Engineer: The target is a DUF2262 domain-containing protein from Gimesia, possibly just one domain of it, and the binder is a nanobody.

Target sequence: MTRNNITSNLCGELKWYSDHECWGGFVSINQSDIPITVIPEEGDDSVAQDYVDKLLEDLLEYEYSFREYITKSLLPIYNDEWHHMVDDGPELSDSEFMSRLSLTMIQIVFGNLNSPDQKEWYGEFIYNPDDMFTEHHVSLFC

Starting binder: EVQLVESGGGLVQAGGSLRLSCVASGINSSLIYMAWYRQPPGNERDWVATIYLEVTNYADSVKGRFTVSRDNAKNTLYLQMNSLEPEDTATYYCWDGLGFIWGQGTLVTVSS

In silico complex, binder last:
């Protein structure tokens, strides 16, 4: 399926890649270029464009809060269980754990997140937790 | 479920070439965001190369010698390795960045 490129105020042009059926591009966060992929399925192009801008505004303003939320949710689990499995390393403080989280990719999807019967636009923020959970990643959904 | 199977590893003399393949299978395999990593004996796993859509990036140690590419029709990721050095000896892993799926690895040994 062919679609026009869309434009984001915050990350510029997102190109349509017909072979992958997605728009793709980059957004600059903390001096790193983060891949962003938008998978519309049967979703509307103009709604996708608006959602990308709204999601990225939230990200640029609240990214620290996202990592803080992840830390509060997962640090106790790491300190109770996982640090033994990763070189038997020491327990971590909030700041040590949080500093080892890095945002690696943003995926925006028109799909079934909260209901199997209703599609919606949602975002997935994919974090690399260094080696704190062996080779697993951490995702935050919005 | 997505599965990744690497092949093409082996023993090669310094200065030689190898091409690694990573075949992806499964309903949701898309090859949008893929990478090669390697783990030298007794060392940490190191990033080698990434392909995201049409954009490729390489670790400084392999720039100009290694090329990552993709054949979407075959659901296959490639790593062409030229001018191999003994320091390239490692188990090479294919990685899917969307699913966080790793292959089992393929061993490359570069002899001097």

Where is the site?

Analyst: It covers target strands carrying Y17, F26, P35, T37 and M105, plus loops carrying H20, E135 and H137. Numbering runs sequentially along each chain, not by an antibody scheme. Every structure and outcome here is computed, not measured in a lab.

Engineer: The first design makes Y52F and E54D in the binder's CDR2, and F100G in CDR3. Y52 lies against target F26 and P35 and hydrogen-bonds to T37 and the G25 and I36 backbone. E54 touches target Y17, and F100 touches I126 and H137. What happens to affinity?

Analyst: Predicted affinity rises, making this the running best. F52 gives up the hydrogen bonds but rests on target F26, P35 and T37. D54 adds a salt bridge to K15 and a hydrogen bond to Y17, while G100 only grazes the target. The new polar contacts may outweigh the losses, which include binder R45's salt bridge to target E135, but no single substitution can take the credit.

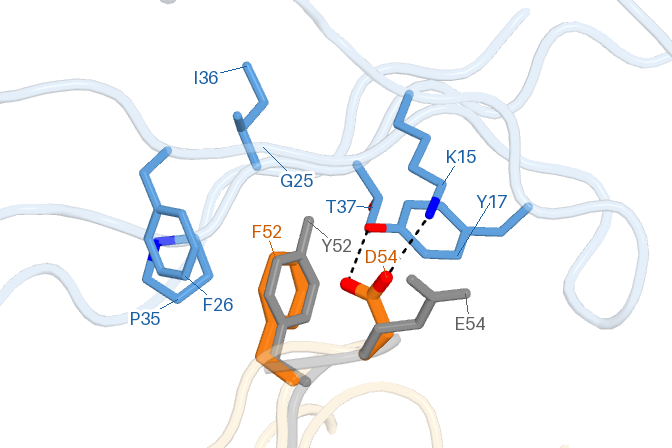
Y52F and E54D near target K15, Y17, F26, P35 and T37, with old side chains gray, new ones orange and target residues blue. Throughout, dashed lines are the polar contacts of just the one model drawn; the text counts only contacts that most of the models share.

Engineer: D54Y replaces the aspartate bonded to target K15 and Y17. Stronger than the running best, or weaker?

Analyst: Weaker, by prediction. Tyrosine touches Y17 and hydrogen-bonds to target D19, but that apparently cannot make up for the lost salt bridge.

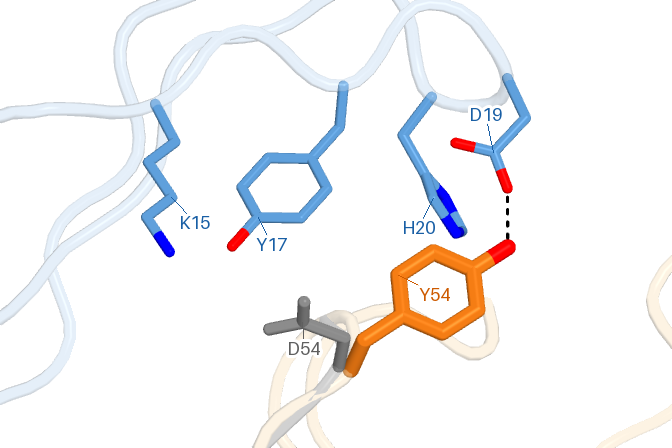
D54Y beside target K15, Y17, D19 and H20.

Engineer: Take I32A, L53E and G97A. I32, in CDR1, touches target H20, L53 nestles against Y17, H20 and G24, and G97 grazes I126. How is the favourability of binding affected?

Analyst: It goes down sharply in the prediction, and no reliable binding arrangement emerges. Shrinking I32 and putting a charge where leucine packs could both weaken the grip around target H20.

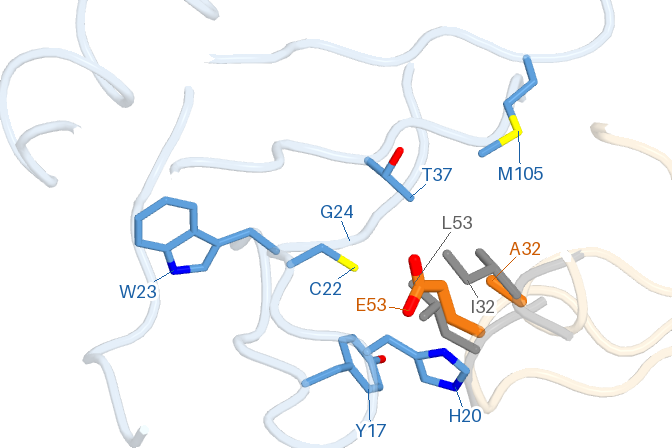
L53E and I32A laid onto the earlier design's pose, near target Y17, H20 and G24.

Engineer: With those same contacts at stake, do I32V, L53W and G97R help or hurt?

Analyst: They hurt predicted binding badly, again leaving the placement uncertain. Tryptophan and arginine may be too bulky here, though their effects cannot be separated from the valine's.

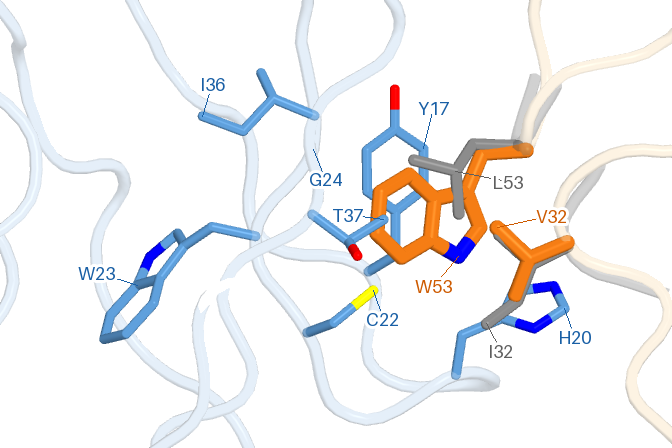
L53W and I32V laid onto the earlier design's pose, near target Y17, H20 and G24.

Engineer: V55 rests on target F26, and L98 on M105 and Q107. What do V55T and L98V do to affinity?

Analyst: Predicted affinity holds about steady, so the running best stays. T55 barely reaches F26 and V98 keeps only M105, while binder R45 regains its salt bridge to target E135. The changes may be minor, or may offset each other.

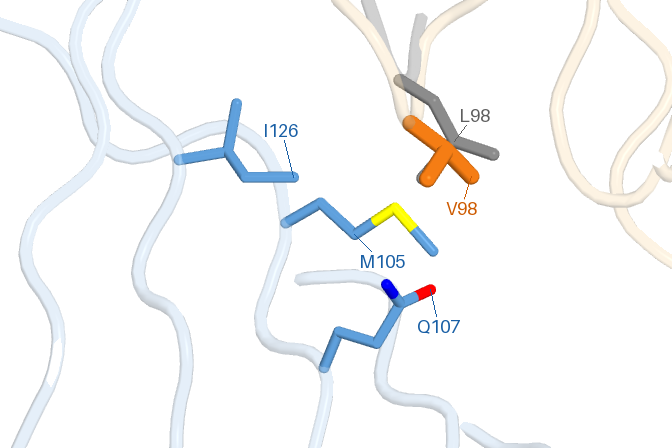
L98V beside target M105, Q107 and I126.

Engineer: Now D54E, G97S and L98H. D54 holds target K15 and Y17, G97 skims I126, and L98 meets M105 and Q107. A stronger binder or a weaker one?

Analyst: A weaker one, as modelled. H98 hydrogen-bonds to target Q107 and touches I126, and S97 makes only glancing contacts. E54 keeps its charge yet loses both the salt bridge and the hydrogen bond, so side-chain length may matter there.

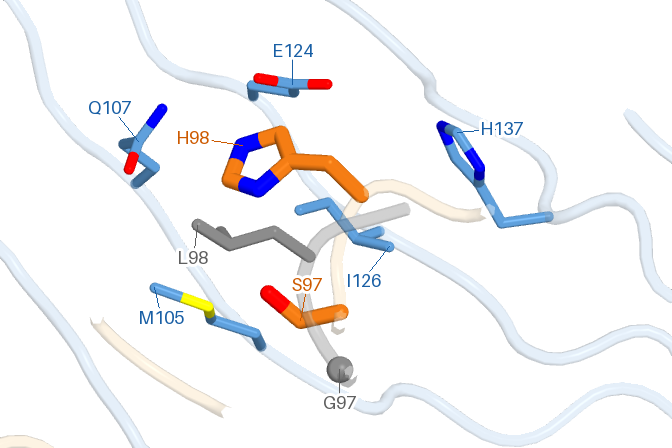
L98H and G97S near target M105, Q107, I126 and H137.

Engineer: N28G changes a CDR1 residue with no steady target contact, and L98T replaces the leucine on target M105 and Q107. Does binding become more favourable?

Analyst: Computed favourability goes up, and both substitutions join the running best. T98 keeps M105 and gains a backbone hydrogen bond to target H137, binder R70 settles against H20, and G28 stays out of contact. CDR3 may sit better against H137, though neither substitution is isolated.

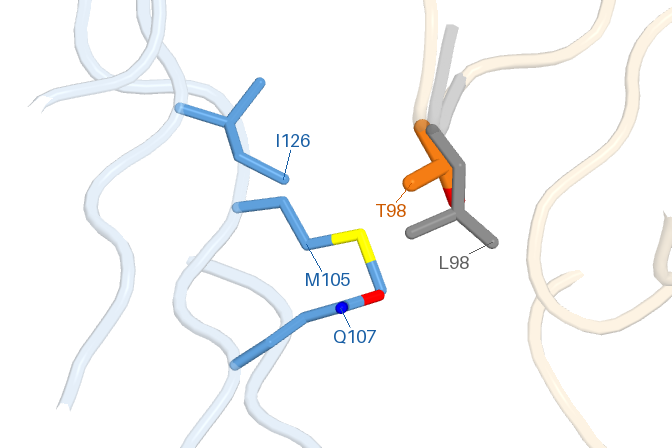
L98T beside target M105, Q107 and I126.

Engineer: F52 lies on target F26, P35 and T37, and V55 also meets F26. Do F52W and V55F help or hurt?

Analyst: They hurt greatly in the prediction, which settles on no dependable pose. Two enlarged side chains probably crowd the same patch around F26.

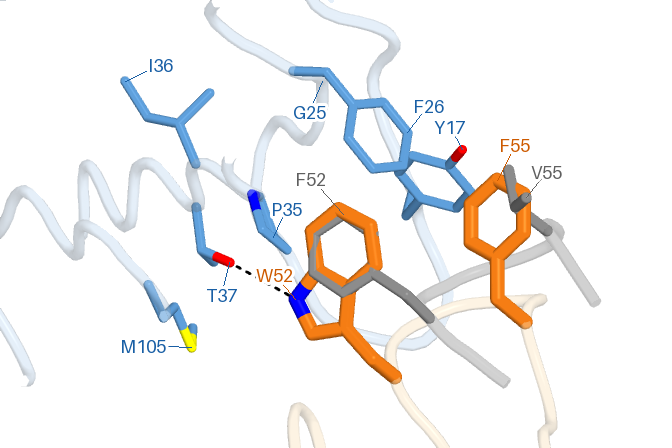
F52W and V55F near target F26, P35 and T37.

Engineer: Consider L31Y, L53N and G100N. L31 grazes target H20, L53 contacts Y17, H20 and G24, and G100 has a backbone hydrogen bond to H137. Where does affinity go?

Analyst: Predicted affinity falls steeply, with no convincing complex to inspect. Losing leucine's nonpolar surface is one plausible cause, and losing glycine's flexibility is another.

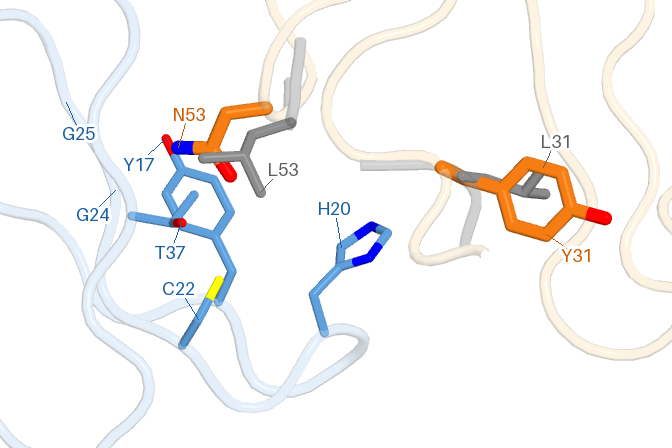
L53N and L31Y laid onto the earlier design's pose, near target Y17, H20 and G24.

Engineer: L53F alone changes that leucine against target Y17, H20 and G24. Stronger or weaker?

Analyst: Weaker, the prediction says. The ring keeps those partners and adds target C22 and T37, but binder R70 loses its packing on H20, and binder W95 its packing on H137. The extra bulk may shift the nanobody enough to loosen contacts elsewhere.

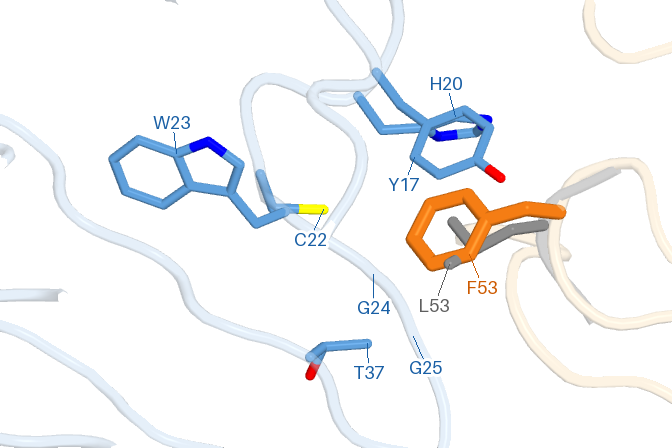
L53F among target Y17, H20, C22, G24 and T37.

Engineer: Y33, in CDR1, lies against target P35 and M105. How does Y33T affect the favourability of binding?

Analyst: The computed favourability drops a long way, and the binder has no trustworthy placement. Threonine is probably too short to cover the nonpolar surface that the ring spans.

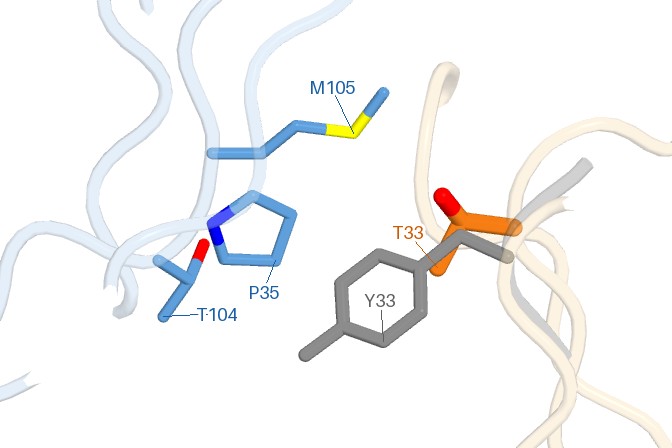
Y33T near target P35, T104 and M105.

Engineer: I32 touches target H20, and F52 covers F26, P35 and T37. Do I32L and F52Y help or hurt?

Analyst: They hurt predicted binding. L32 still touches H20, and Y52 restores the hydrogen bonds to target T37 and the G25 and I36 backbone. However, binder N72 loses its hydrogen bond to H20, and W95 its packing on H137. Burying a hydroxyl costs its bonds to water, so the restored bonds may bring little, though I32L could also be responsible.

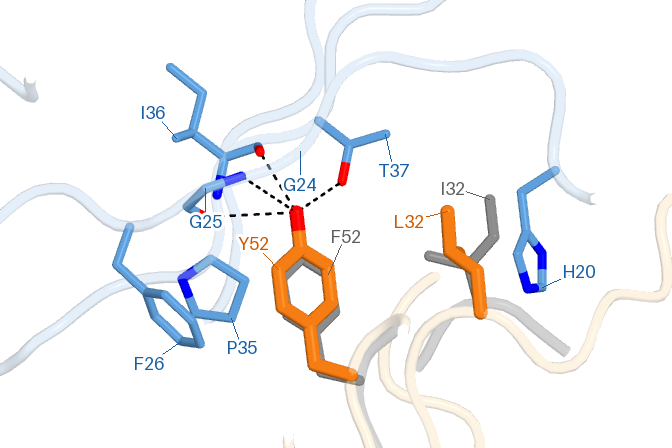
F52Y and I32L near target H20, G25, F26, P35, I36 and T37.

Engineer: F52N and D54S replace the ring on target F26, P35 and T37 and the aspartate bonded to K15 and Y17. What happens to affinity?

Analyst: It is predicted to fall heavily, and no clear pose remains. Removing aromatic packing and a charge pair together likely leaves CDR2 too little to hold with.

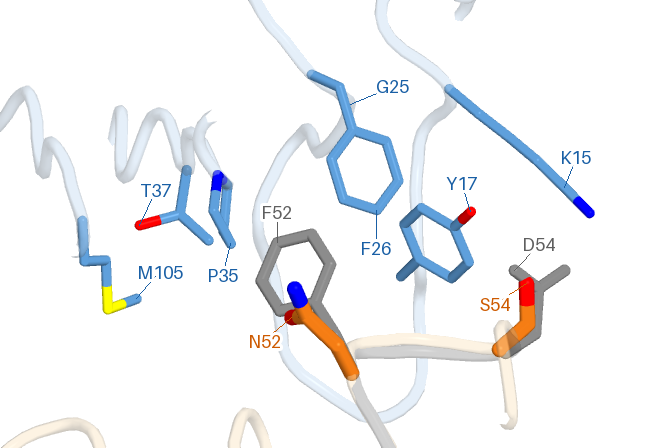
F52N and D54S laid onto the earlier design's pose, near target K15, Y17, F26 and P35.

Engineer: This design has I32Y, G99L and G100N. I32 contacts target H20, while both glycines hydrogen-bond to H137 through their backbones. Stronger or weaker?

Analyst: Much weaker, as computed. Y32 keeps H20, reaches target T37 and M105, and hydrogen-bonds to Q107. L99 retains a backbone bond to H137, but N100 merely touches it, and binder R70 and N72 lose their contacts with H20. The larger side chains may disturb the fit at both histidines.

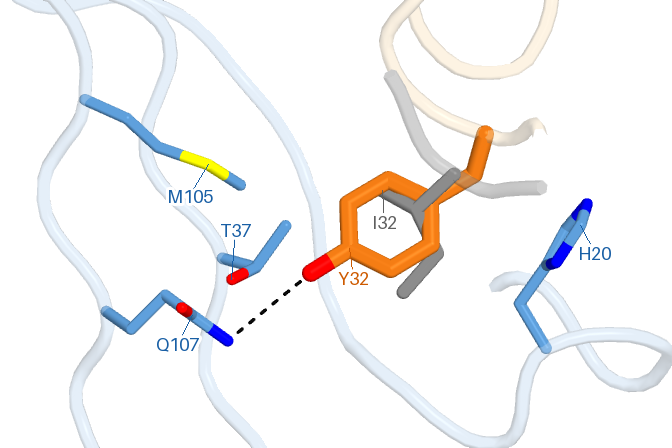
I32Y near target H20, T37, M105 and Q107.

Engineer: What about I32L, F52S and I101L? I32 meets target H20, F52 meets F26, P35 and T37, and I101 has no steady partner. Is binding more or less favourable?

Analyst: Far less in the prediction, with the docking left unresolved. Losing the ring is my main suspect, since the other two swaps are conservative, but that is an inference.

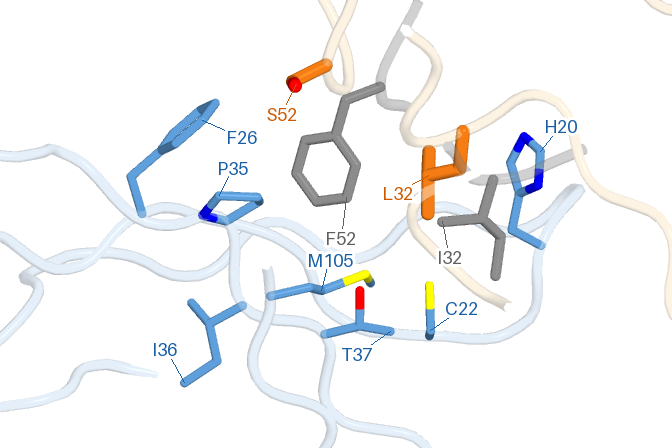
F52S and I32L near target H20, F26, P35 and T37.

Engineer: Y33W changes the tyrosine on target P35 and M105. Does it help or hurt?

Analyst: It hurts modelled binding, though less than threonine does. Tryptophan keeps both partners and adds target T104, but binder V55 loses its packing on F26. A ring seems useful here, while a larger one may displace CDR2.

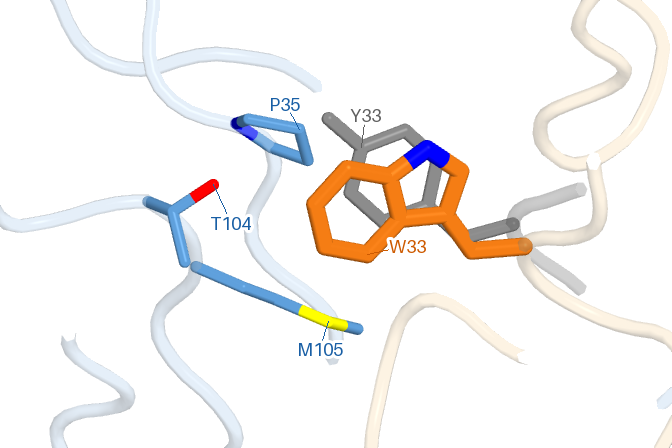
Y33W against target P35, T104 and M105.

Engineer: Take L31F, F52Y and D54E. L31 skims target H20, F52 sits on F26, P35 and T37, and D54 bonds to K15 and Y17. What happens to affinity?

Analyst: Predicted affinity falls sharply. F31 still hardly reaches H20, and Y52 recovers its hydrogen bonds, but E54 again misses the bonds to K15 and Y17. Binder R70 and W95 also lose their packing on the target's histidines. The missing salt bridge probably contributes, without necessarily explaining the whole drop.

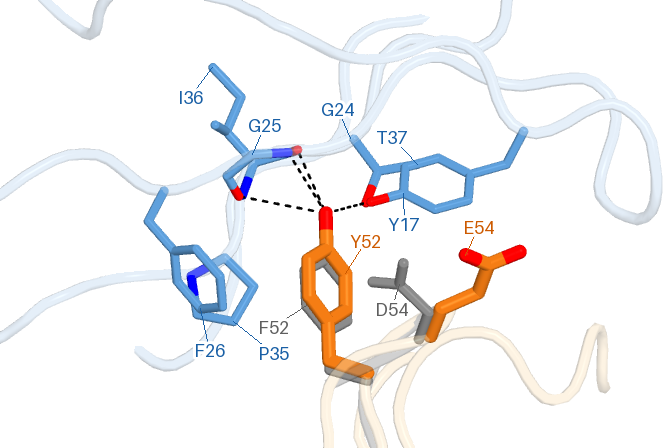
F52Y and D54E near target Y17, G25, F26, P35 and T37.

Engineer: N57E changes a CDR2 residue with no steady target contact. A stronger binder or a weaker one?

Analyst: A stronger one by prediction, so it becomes the running best. E57 has no steady partner either, and the contacts do not explain the gain.

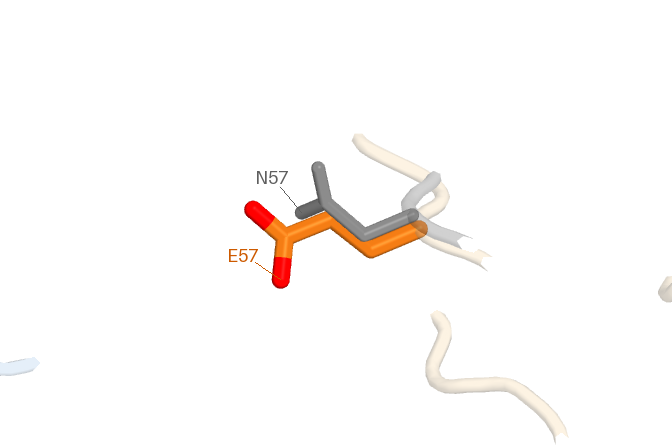
N57E, with no target residue close enough to be drawn.

Engineer: Which design is best overall?

Analyst: That one, carrying N28G, Y52F, E54D, N57E, L98T and F100G. It is predicted to bind far better than the start, with moderate confidence in the interface.

Its sequence is: EVQLVESGGGLVQAGGSLRLSCVASGIGSSLIYMAWYRQPPGNERDWVATIFLDVTEYADSVKGRFTVSRDNAKNTLYLQMNSLEPEDTATYYCWDGTGGIWGQGTLVTVSS

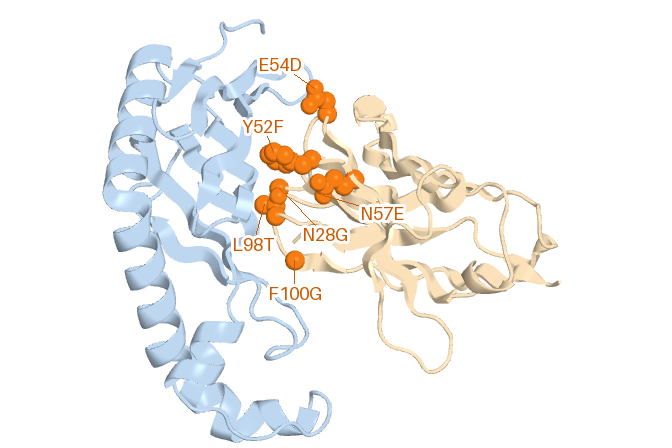
The whole final complex, with the target pale blue, the binder pale orange and side chains that differ from the start as orange spheres.

Engineer: So what does this target want from a binder?

Analyst: The predictions favor closely sized side chains on the target's strands: binder Y33 on P35 and M105, F52 on F26, P35 and T37, and L53 against Y17, H20 and G24. Beside them, a short acidic D54 pairs with target K15 and Y17. Single substitutions support the choices at 33, 53 and 54, while the case for F52 rests on combinations.

Around that core, the best design holds target H20 with I32, R70 and N72, and target E135 with R45 and W102. It meets target H137 with W95 and the backbone of a CDR3 stretch of glycines and threonine. It also favors glutamate at 57, for reasons unknown.

The predictions argue against stripping the rings from binder positions 33 and 52, enlarging 33 or 53, making 53 polar, or replacing D54, even with glutamate. Extra contacts at one position repeatedly come with losses elsewhere, so the modelled fit of the whole interface is the better guide.